# Side-chain replacements in an antibody Fv against a Parvularcula TIGR02301 protein

The target is a TIGR02301 family protein from Parvularcula, or possibly one domain of it.

Target sequence: MLALAALLLALQADPPPSTAPDAKAVFEERQEDLITLAGALGGLHRLNQLCPGYGRVSIFRDRMKEIIDGEKPPRDTREQMIANFNTGYRRMTRLHFTCSAQAEADFRSEALAAYSVSEKLSAPLLVR

Starting Fv: VH: DVQLQESGPGLVKPSQSLSLTCTVTGYSITRGNDWNWIRQFPGNELEWMGYISFRGFTSYNPSLKSRISITRDTSKNQFFLQLNPVTTEDTATYYCARLSLSGLYFDYWGQGTLVTVSA VL: DIKMTQSPSLMSASPGEKVTMTCSASSSIKFVYWYQQKPRSSPKPWIYLTSKLASGVPARFSGSGSGTSYSLTISSMEAEDAATYYCQQLSGSSITFGAGTKLEIK

Co-folded model of the target and the binder:
């Protein structure tokens, strides 16, 4: 049984249909959520390299690509997603030199953060 | 089918060491997840004590850090609790439990074993 | 360490009543987990990730909340729902439980 990677693979980020008066605000919030998710995936990618056994080495980088391909964000959003993925990766590199209980704890925290944002991106628009 | 079973002495004298074994069947403790000890006091309060991860790293409740050790024998698919020294305040039902890394909750629990610390 | 405070410590409900119990965290957490325990039994996972029902849990149960305030709700009390319910949080390497809410049938 592998880590929270299997849970993250089950989630897909679909753009919500835009029928409300606040369509611009909803769209902008979604772009910010995608950028946040990318940062968590970057951290998870580094932690998976450091502590093997959560899944394939590239699973979170592959997931990042899948989200970009499915969501098709504007160029500015896509560039910020890539930048924030790298920021998350570098943050975990600075915090952890070797696999440890603290690296395992940070993996759980990053996985919960990614799951929380993924749920928000998948939430129905019927509740505003 | 994953099962966890606690075993060990039910009576321990104060100032001595409490030692418990959790035997796991249906899942290898080196395959995944975190392998935990949780106790329940006579007033029904639950306390997380610590775990050993599938990689063999440990994390302990800070309130127990000077007294607790969790180890494992992967060839027997078992993990162990040692608490030393004990007092009568350590009287509790001791559970072993698996923390699922998929949902981060305790999905399998043993049936529990009562340990009484008494002279 | 994050303290989890459950309220009330004891409550009763008649069959068919709506039941709500609460769990408060001393600082913001992302998710709460609930366990049901009956006498002489180990706790059972009941609700995970704040709002998802564990396997076999009746649909009359729901969970909600965010930040520091979380709740478990039973839309219509059944006799079999009489039990003690514990909330739990996991933040980093910190795992703490609430003191429990004992729910009795009237």

The site combines a helical face, bearing Glu104, Arg108, Leu112, Tyr115 and Glu119, with loops around Cys51–Tyr54 and Cys99. Binder residues are marked VH or VL and numbered sequentially along each chain; all others are the target's. Nothing here is measured in a laboratory: every structure and outcome is a computed prediction.

## VH Leu101 to Tyr

In the starting design, the first lead, this CDR-H3 leucine only grazes Tyr54 and Arg108. The replacement ranks about the same and is not kept. Tyrosine forms a backbone hydrogen bond with Leu4 while VH Phe54 leaves Gly53, possibly an even trade.

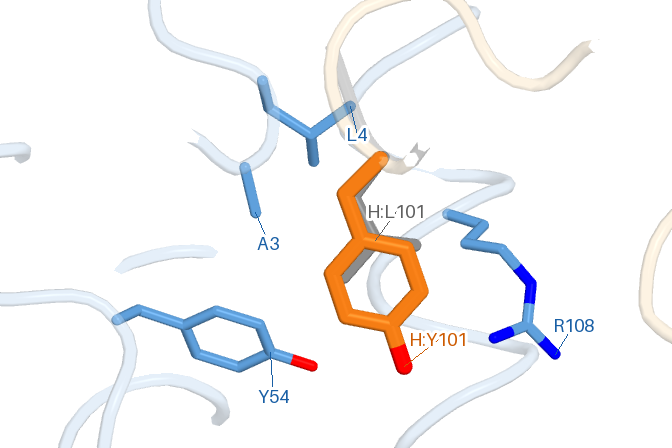
VH Leu101 to Tyr near Leu4, Tyr54 and Arg108, with the old side chain gray, the new orange and target residues blue. In every panel, a dashed line is a polar contact in that particular model; the text goes by what most predictions agree on, which may be fewer bonds.

## VH Ser102 to Lys and VL Gly92 to Asn

The serine has no steady contact, while the glycine backbone hydrogen-bonds to Arg108. Predicted affinity falls, and the pair is dropped. Lysine merely brushes Tyr115, and asparagine Ala105 and Ser109. Losing the Arg108 bond may contribute, though neither replacement is isolated.

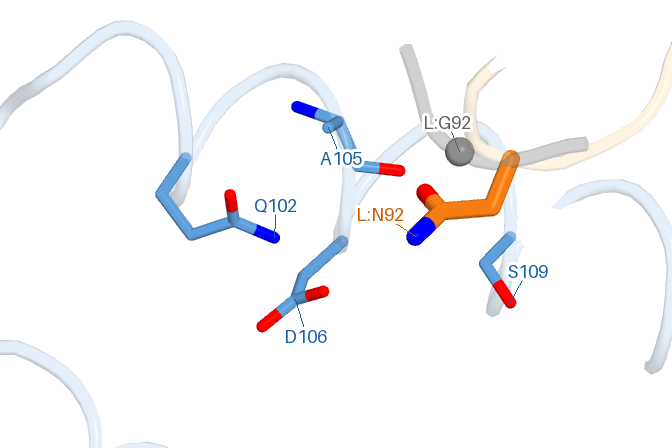
VL Gly92 to Asn beside Ala105 and Ser109.

## VL Phe31 to Leu and VL Leu90 to Ile

The phenylalanine lies against Leu112, Tyr115 and Ser116, and the leucine against Arg108. This pair ranks better and becomes the current lead. VL Leu31 keeps all three partners, while VL Ile90 just reaches Leu112. Two VL hydrogen bonds disappear, but VH gains packing on Tyr54 and Cys99, suggesting that the Fv settles more snugly against the loops.

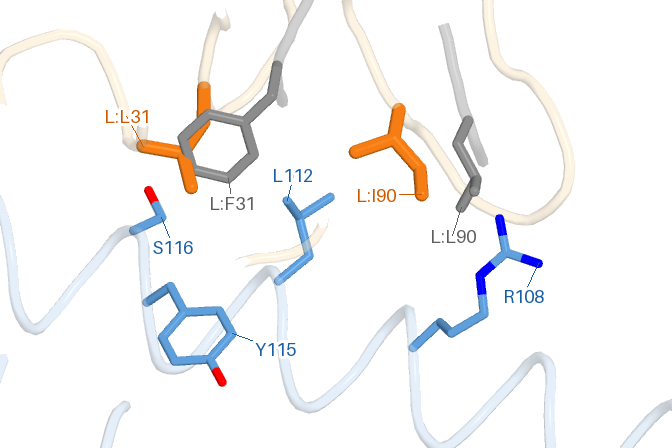
VL Phe31 to Leu and VL Leu90 to Ile, with Arg108, Leu112, Tyr115 and Ser116.

## VH Ser53 to His

This CDR-H2 serine hydrogen-bonds to Glu104. Its replacement is predicted to destabilize the complex greatly and is discarded. Histidine hardly contacts Cys99 or Glu104, and VH Tyr51 switches from Arg108 to Glu104. The ring is probably too bulky for a space that suits a hydroxyl.

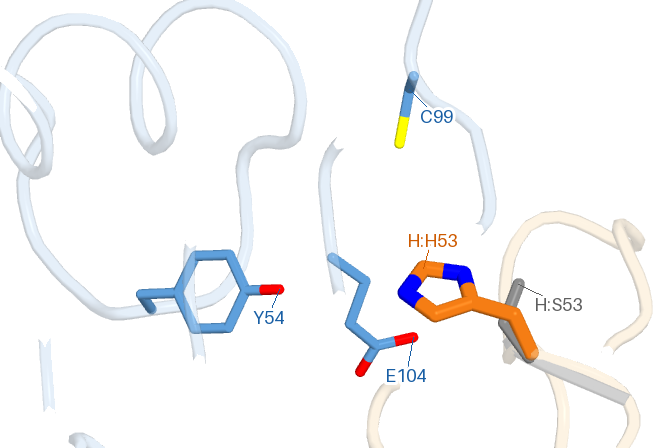
VH Ser53 to His near Cys99 and Glu104, with the old binder overlaid on the new pose.

## VH Phe54 to Tyr, Arg55 to Asn and Phe57 to Leu, with VL Ile90 to Leu

VH Phe54 covers Gly53 and Tyr54, and VH Phe57 covers Cys99–Ala101 and Glu104. VH Arg55 hydrogen-bonds to the Cys51 loop and salt-bridges Glu104; VL Ile90 grazes Leu112. The variant ranks far worse and is dropped. The Fv docks differently: VH Tyr54 meets Glu66 and Asp69, VL Leu90 meets Tyr54, and VH Asn55 and Leu57 find no steady partner. CDR-H2 therefore seems to anchor the pose.

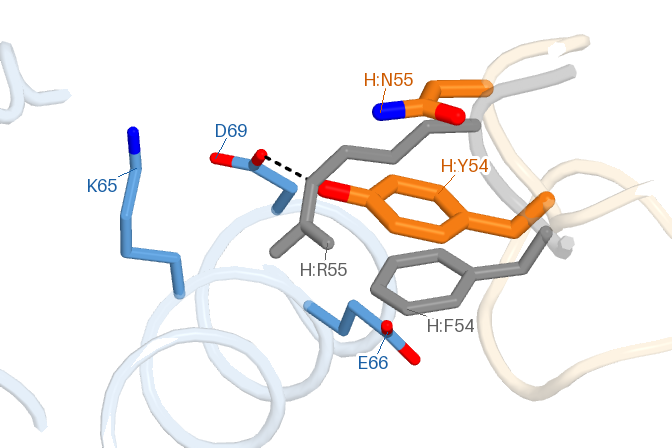
VH Arg55 to Asn and VH Phe54 to Tyr near Glu66 and Asp69, with the old binder overlaid on the new pose.

## VH Arg55 to His and VL Lys52 to Arg

The old residues form salt bridges with Glu104 and Glu119, respectively. Predicted affinity rises, and both replacements enter the current lead. Histidine packs against Cys51 and Cys99 and hydrogen-bonds to Glu104 and the Pro52 backbone. Arginine retains the Glu119 bridge and adds packing there. VH Asp34 also no longer sits close to Glu104, which may ease repulsion.

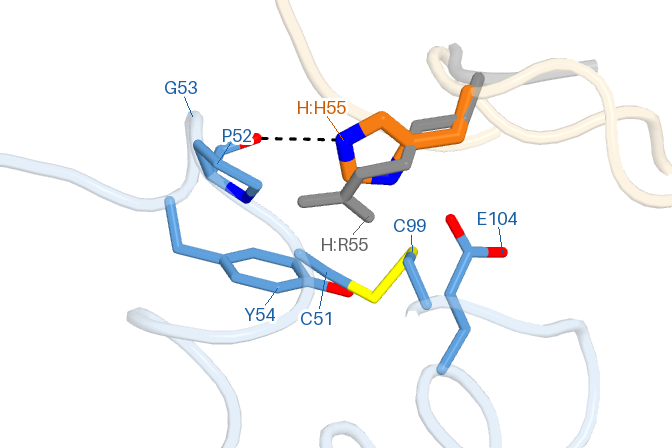
VH Arg55 to His among Cys51, Pro52, Cys99 and Glu104.

## VH Gly103 to Leu and VL Leu31 to Val

The glycine backbone hydrogen-bonds to Tyr115, and the leucine spans Leu112, Tyr115 and Ser116. The result ranks worse, so the current lead stands. VH Leu103 makes no steady contact, the shorter valine misses Ser116, and VH Leu104 leaves Ala111 and Tyr115. A looser fit around Tyr115 is a plausible cause.

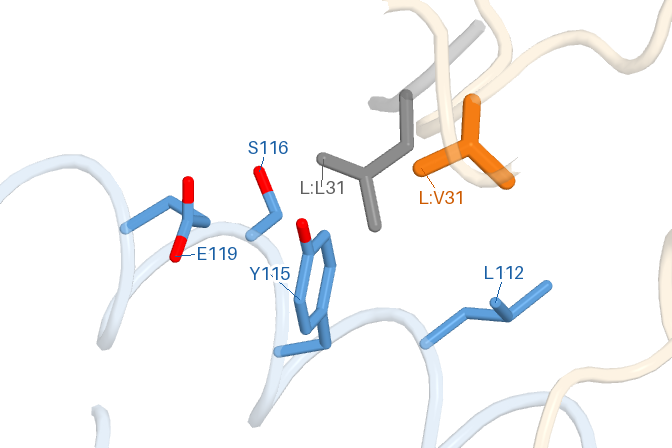
VL Leu31 to Val facing Leu112, Tyr115 and Ser116.

## VH Asp34 to His, Phe54 to His and Leu101 to Val, with VL Leu31 to Phe

VH Asp34 salt-bridges Arg108, VH Phe54 and Leu101 both contact Tyr54, and VL Leu31 rests on the helix. Predicted affinity falls sharply, and none is kept. VH His34 only packs on Arg108, and VH His54 trades its packing for a hydrogen bond to the Pro52 backbone. Valine and phenylalanine preserve their predecessors' packing partners, so the lost charge pair and loop coverage are likelier causes.

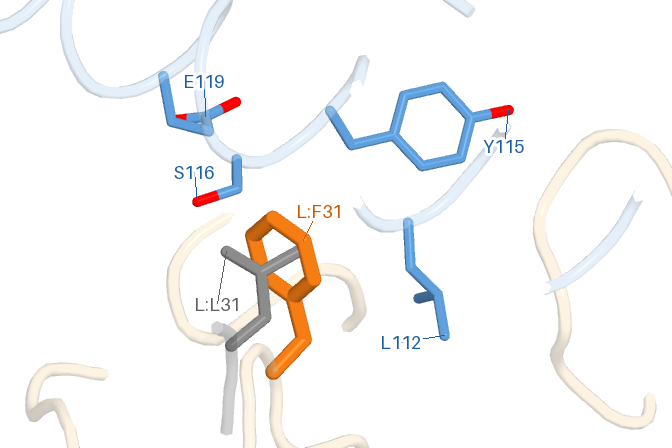
VL Leu31 to Phe with Leu112, Tyr115, Ser116 and Glu119.

## VH His55 to Arg, Leu101 to Phe and Ser102 to Val, with VL Ser94 to Leu

VH His55 links Pro52 and Glu104, the backbones of VH Leu101 and Ser102 hydrogen-bond to Tyr115, and VL Ser94 has no steady partner. Ranking far worse, this set is abandoned. Arginine recovers its earlier salt bridge, phenylalanine reaches Ala3 and Leu4, valine skims Leu2, and VL Leu94 remains unengaged. Both Tyr115 bonds vanish, which may account for part of the loss.

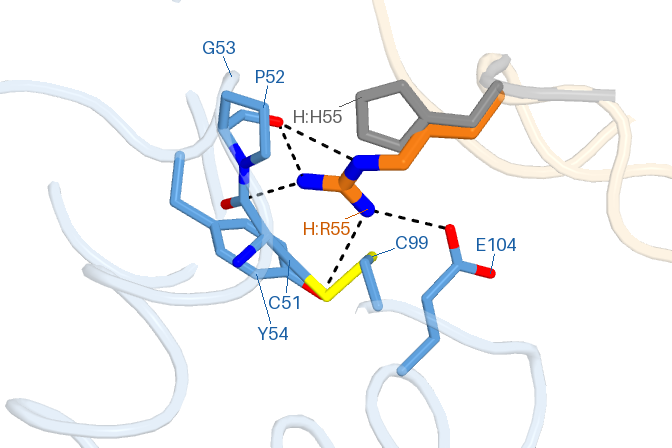
VH His55 to Arg near Cys51, Tyr54 and Glu104, with the old binder overlaid on the new pose.

## VL Ile95 to Thr

This CDR-L3 isoleucine has no steady target contact. Threonine is predicted to stabilize the complex and joins the current lead. It makes no steady contact either, so the contacts leave the gain unexplained.

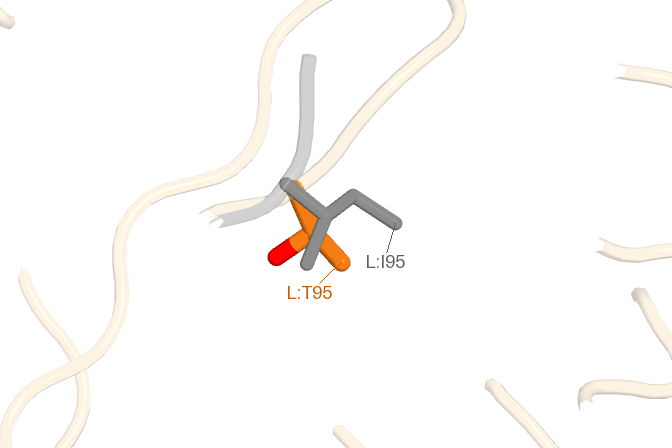
VL Ile95 to Thr, with the old binder overlaid on the new pose and no target residue close enough to draw.

## VL Arg52 to Asp

The arginine packs against Ala10 and Glu119 and salt-bridges the latter. Predicted affinity falls steeply, and arginine stays. The variant cannot be placed reliably on the target, probably because a carboxylate facing Glu119 turns attraction into repulsion.

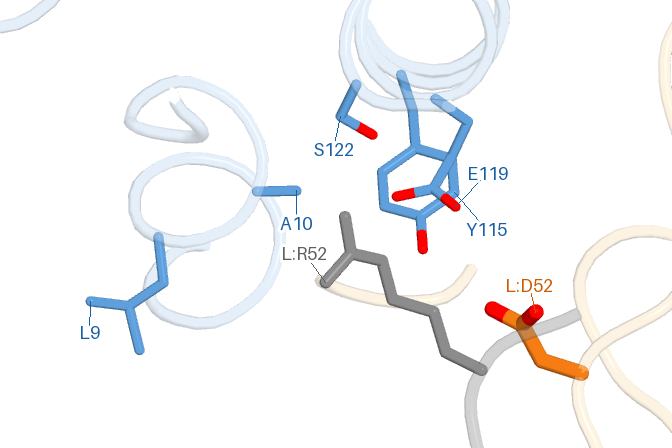
VL Arg52 to Asp with Ala10, Tyr115 and Glu119.

## VH His55 to Arg and Ser102 to Gln, with VL Tyr33 to Leu and Arg52 to Leu

VH His55 bonds to Pro52 and Glu104, and VH Ser102 to Leu2 and Tyr115. VL Tyr33 grazes Leu112, and VL Arg52 pairs with Glu119. The combination ranks worse and is set aside. VH Arg55 bridges to Glu104 and glutamine bonds to the Met1 backbone, but neither new leucine holds a contact. The missing Glu119 salt bridge is one likely cost.

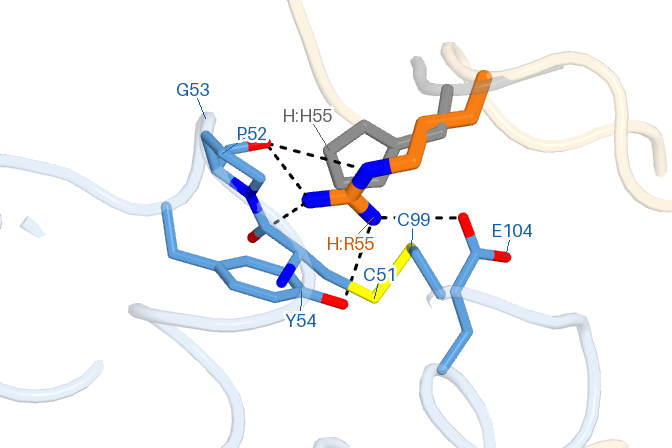
VH His55 to Arg beside Cys51, Tyr54, Cys99 and Glu104.

## VH Phe57 to Leu and Ser102 to Lys, with VL Arg52 to Lys and Gly92 to Ala

VH Phe57 covers Cys99–Ala101 and Glu104, VH Ser102 holds Leu2 and Tyr115, VL Arg52 holds Glu119, and VL Gly92 again bonds to Arg108. Together the replacements are predicted to destabilize the complex severely, and all are dropped. No dependable pose emerges, so the cause is uncertain, although both variants carrying VH Leu57 lose the original docking.

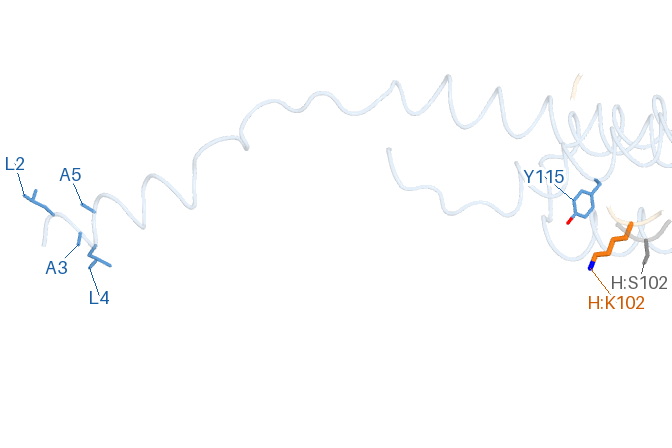
VH Ser102 to Lys with Leu2, Ala3 and Tyr115.

## VH Ser100 to Ile, Leu101 to Tyr and Ser102 to Asp, with VL Val32 to Leu

VH Ser100 and VL Val32 lack steady contacts. VH Leu101 touches Tyr54 and Tyr115, and VH Ser102 touches Leu2 and Tyr115. The set ranks better and is carried forward. Tyrosine preserves leucine's contacts, aspartate gives up serine's hydrogen bonds but packs on Leu2 and Ala3, and the other two remain unengaged. Tyrosine alone was neutral earlier, so the gain may reflect joint reshaping of CDR-H3.

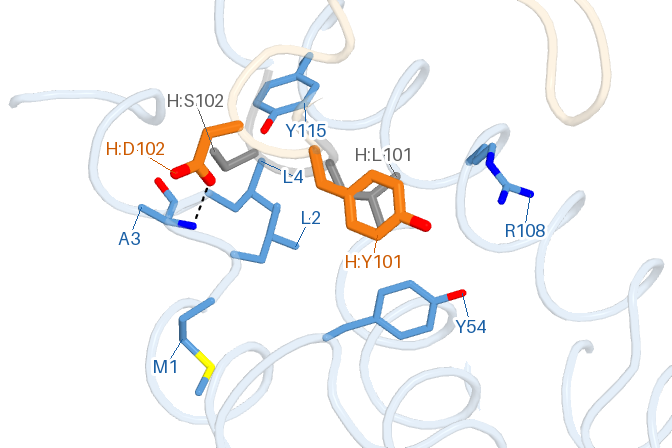
VH Ser102 to Asp and VH Leu101 to Tyr, with Leu2, Ala3, Tyr54 and Tyr115.

## The resulting design

This last lead is the best overall, ranking far better than the start with a confidently predicted interface. It carries VH His55, Ile100, Tyr101 and Asp102, and VL Leu31, Leu32, Arg52, Ile90 and Thr95.

Final Fv: VH: DVQLQESGPGLVKPSQSLSLTCTVTGYSITRGNDWNWIRQFPGNELEWMGYISFHGFTSYNPSLKSRISITRDTSKNQFFLQLNPVTTEDTATYYCARLIYDGLYFDYWGQGTLVTVSA VL: DIKMTQSPSLMSASPGEKVTMTCSASSSIKLLYWYQQKPRSSPKPWIYLTSRLASGVPARFSGSGSGTSYSLTISSMEAEDAATYYCQQISGSSTTFGAGTKLEIK

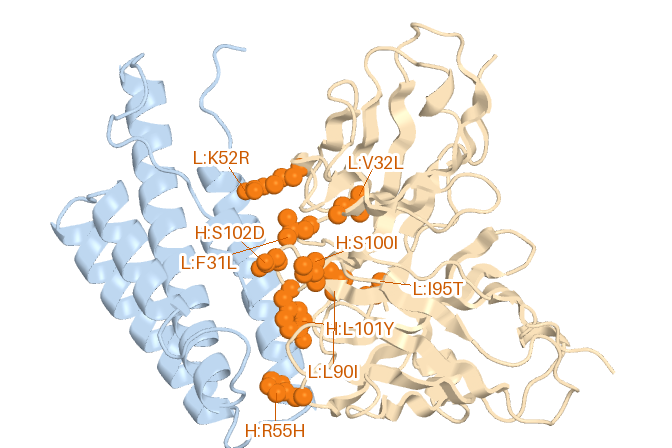
The final complex, with the target pale blue, the binder pale orange and side chains differing from the start as orange spheres.

## What the target asks of a binder

The predictions favor complementary partners for the helix's charges: a positive side chain at VL 52 for Glu119, a small hydroxyl at VH 53 and histidine at VH 55 for Glu104, and VH Asp34 and Tyr51 for Arg108. They also favor aromatic rings at VH 54 and 57 over the loops, leucines at VH 104 and VL 31 around Tyr115, and glycines at VH 103 and VL 92, whose backbones bond to the target.

The clearest things to avoid, each tested alone, are an acid at VL 52 and a bulky ring at VH 53. Shrinking VH Phe57, removing the charge of VH Asp34 and replacing either glycine also appear unfavorable, though that evidence comes only from combined replacements.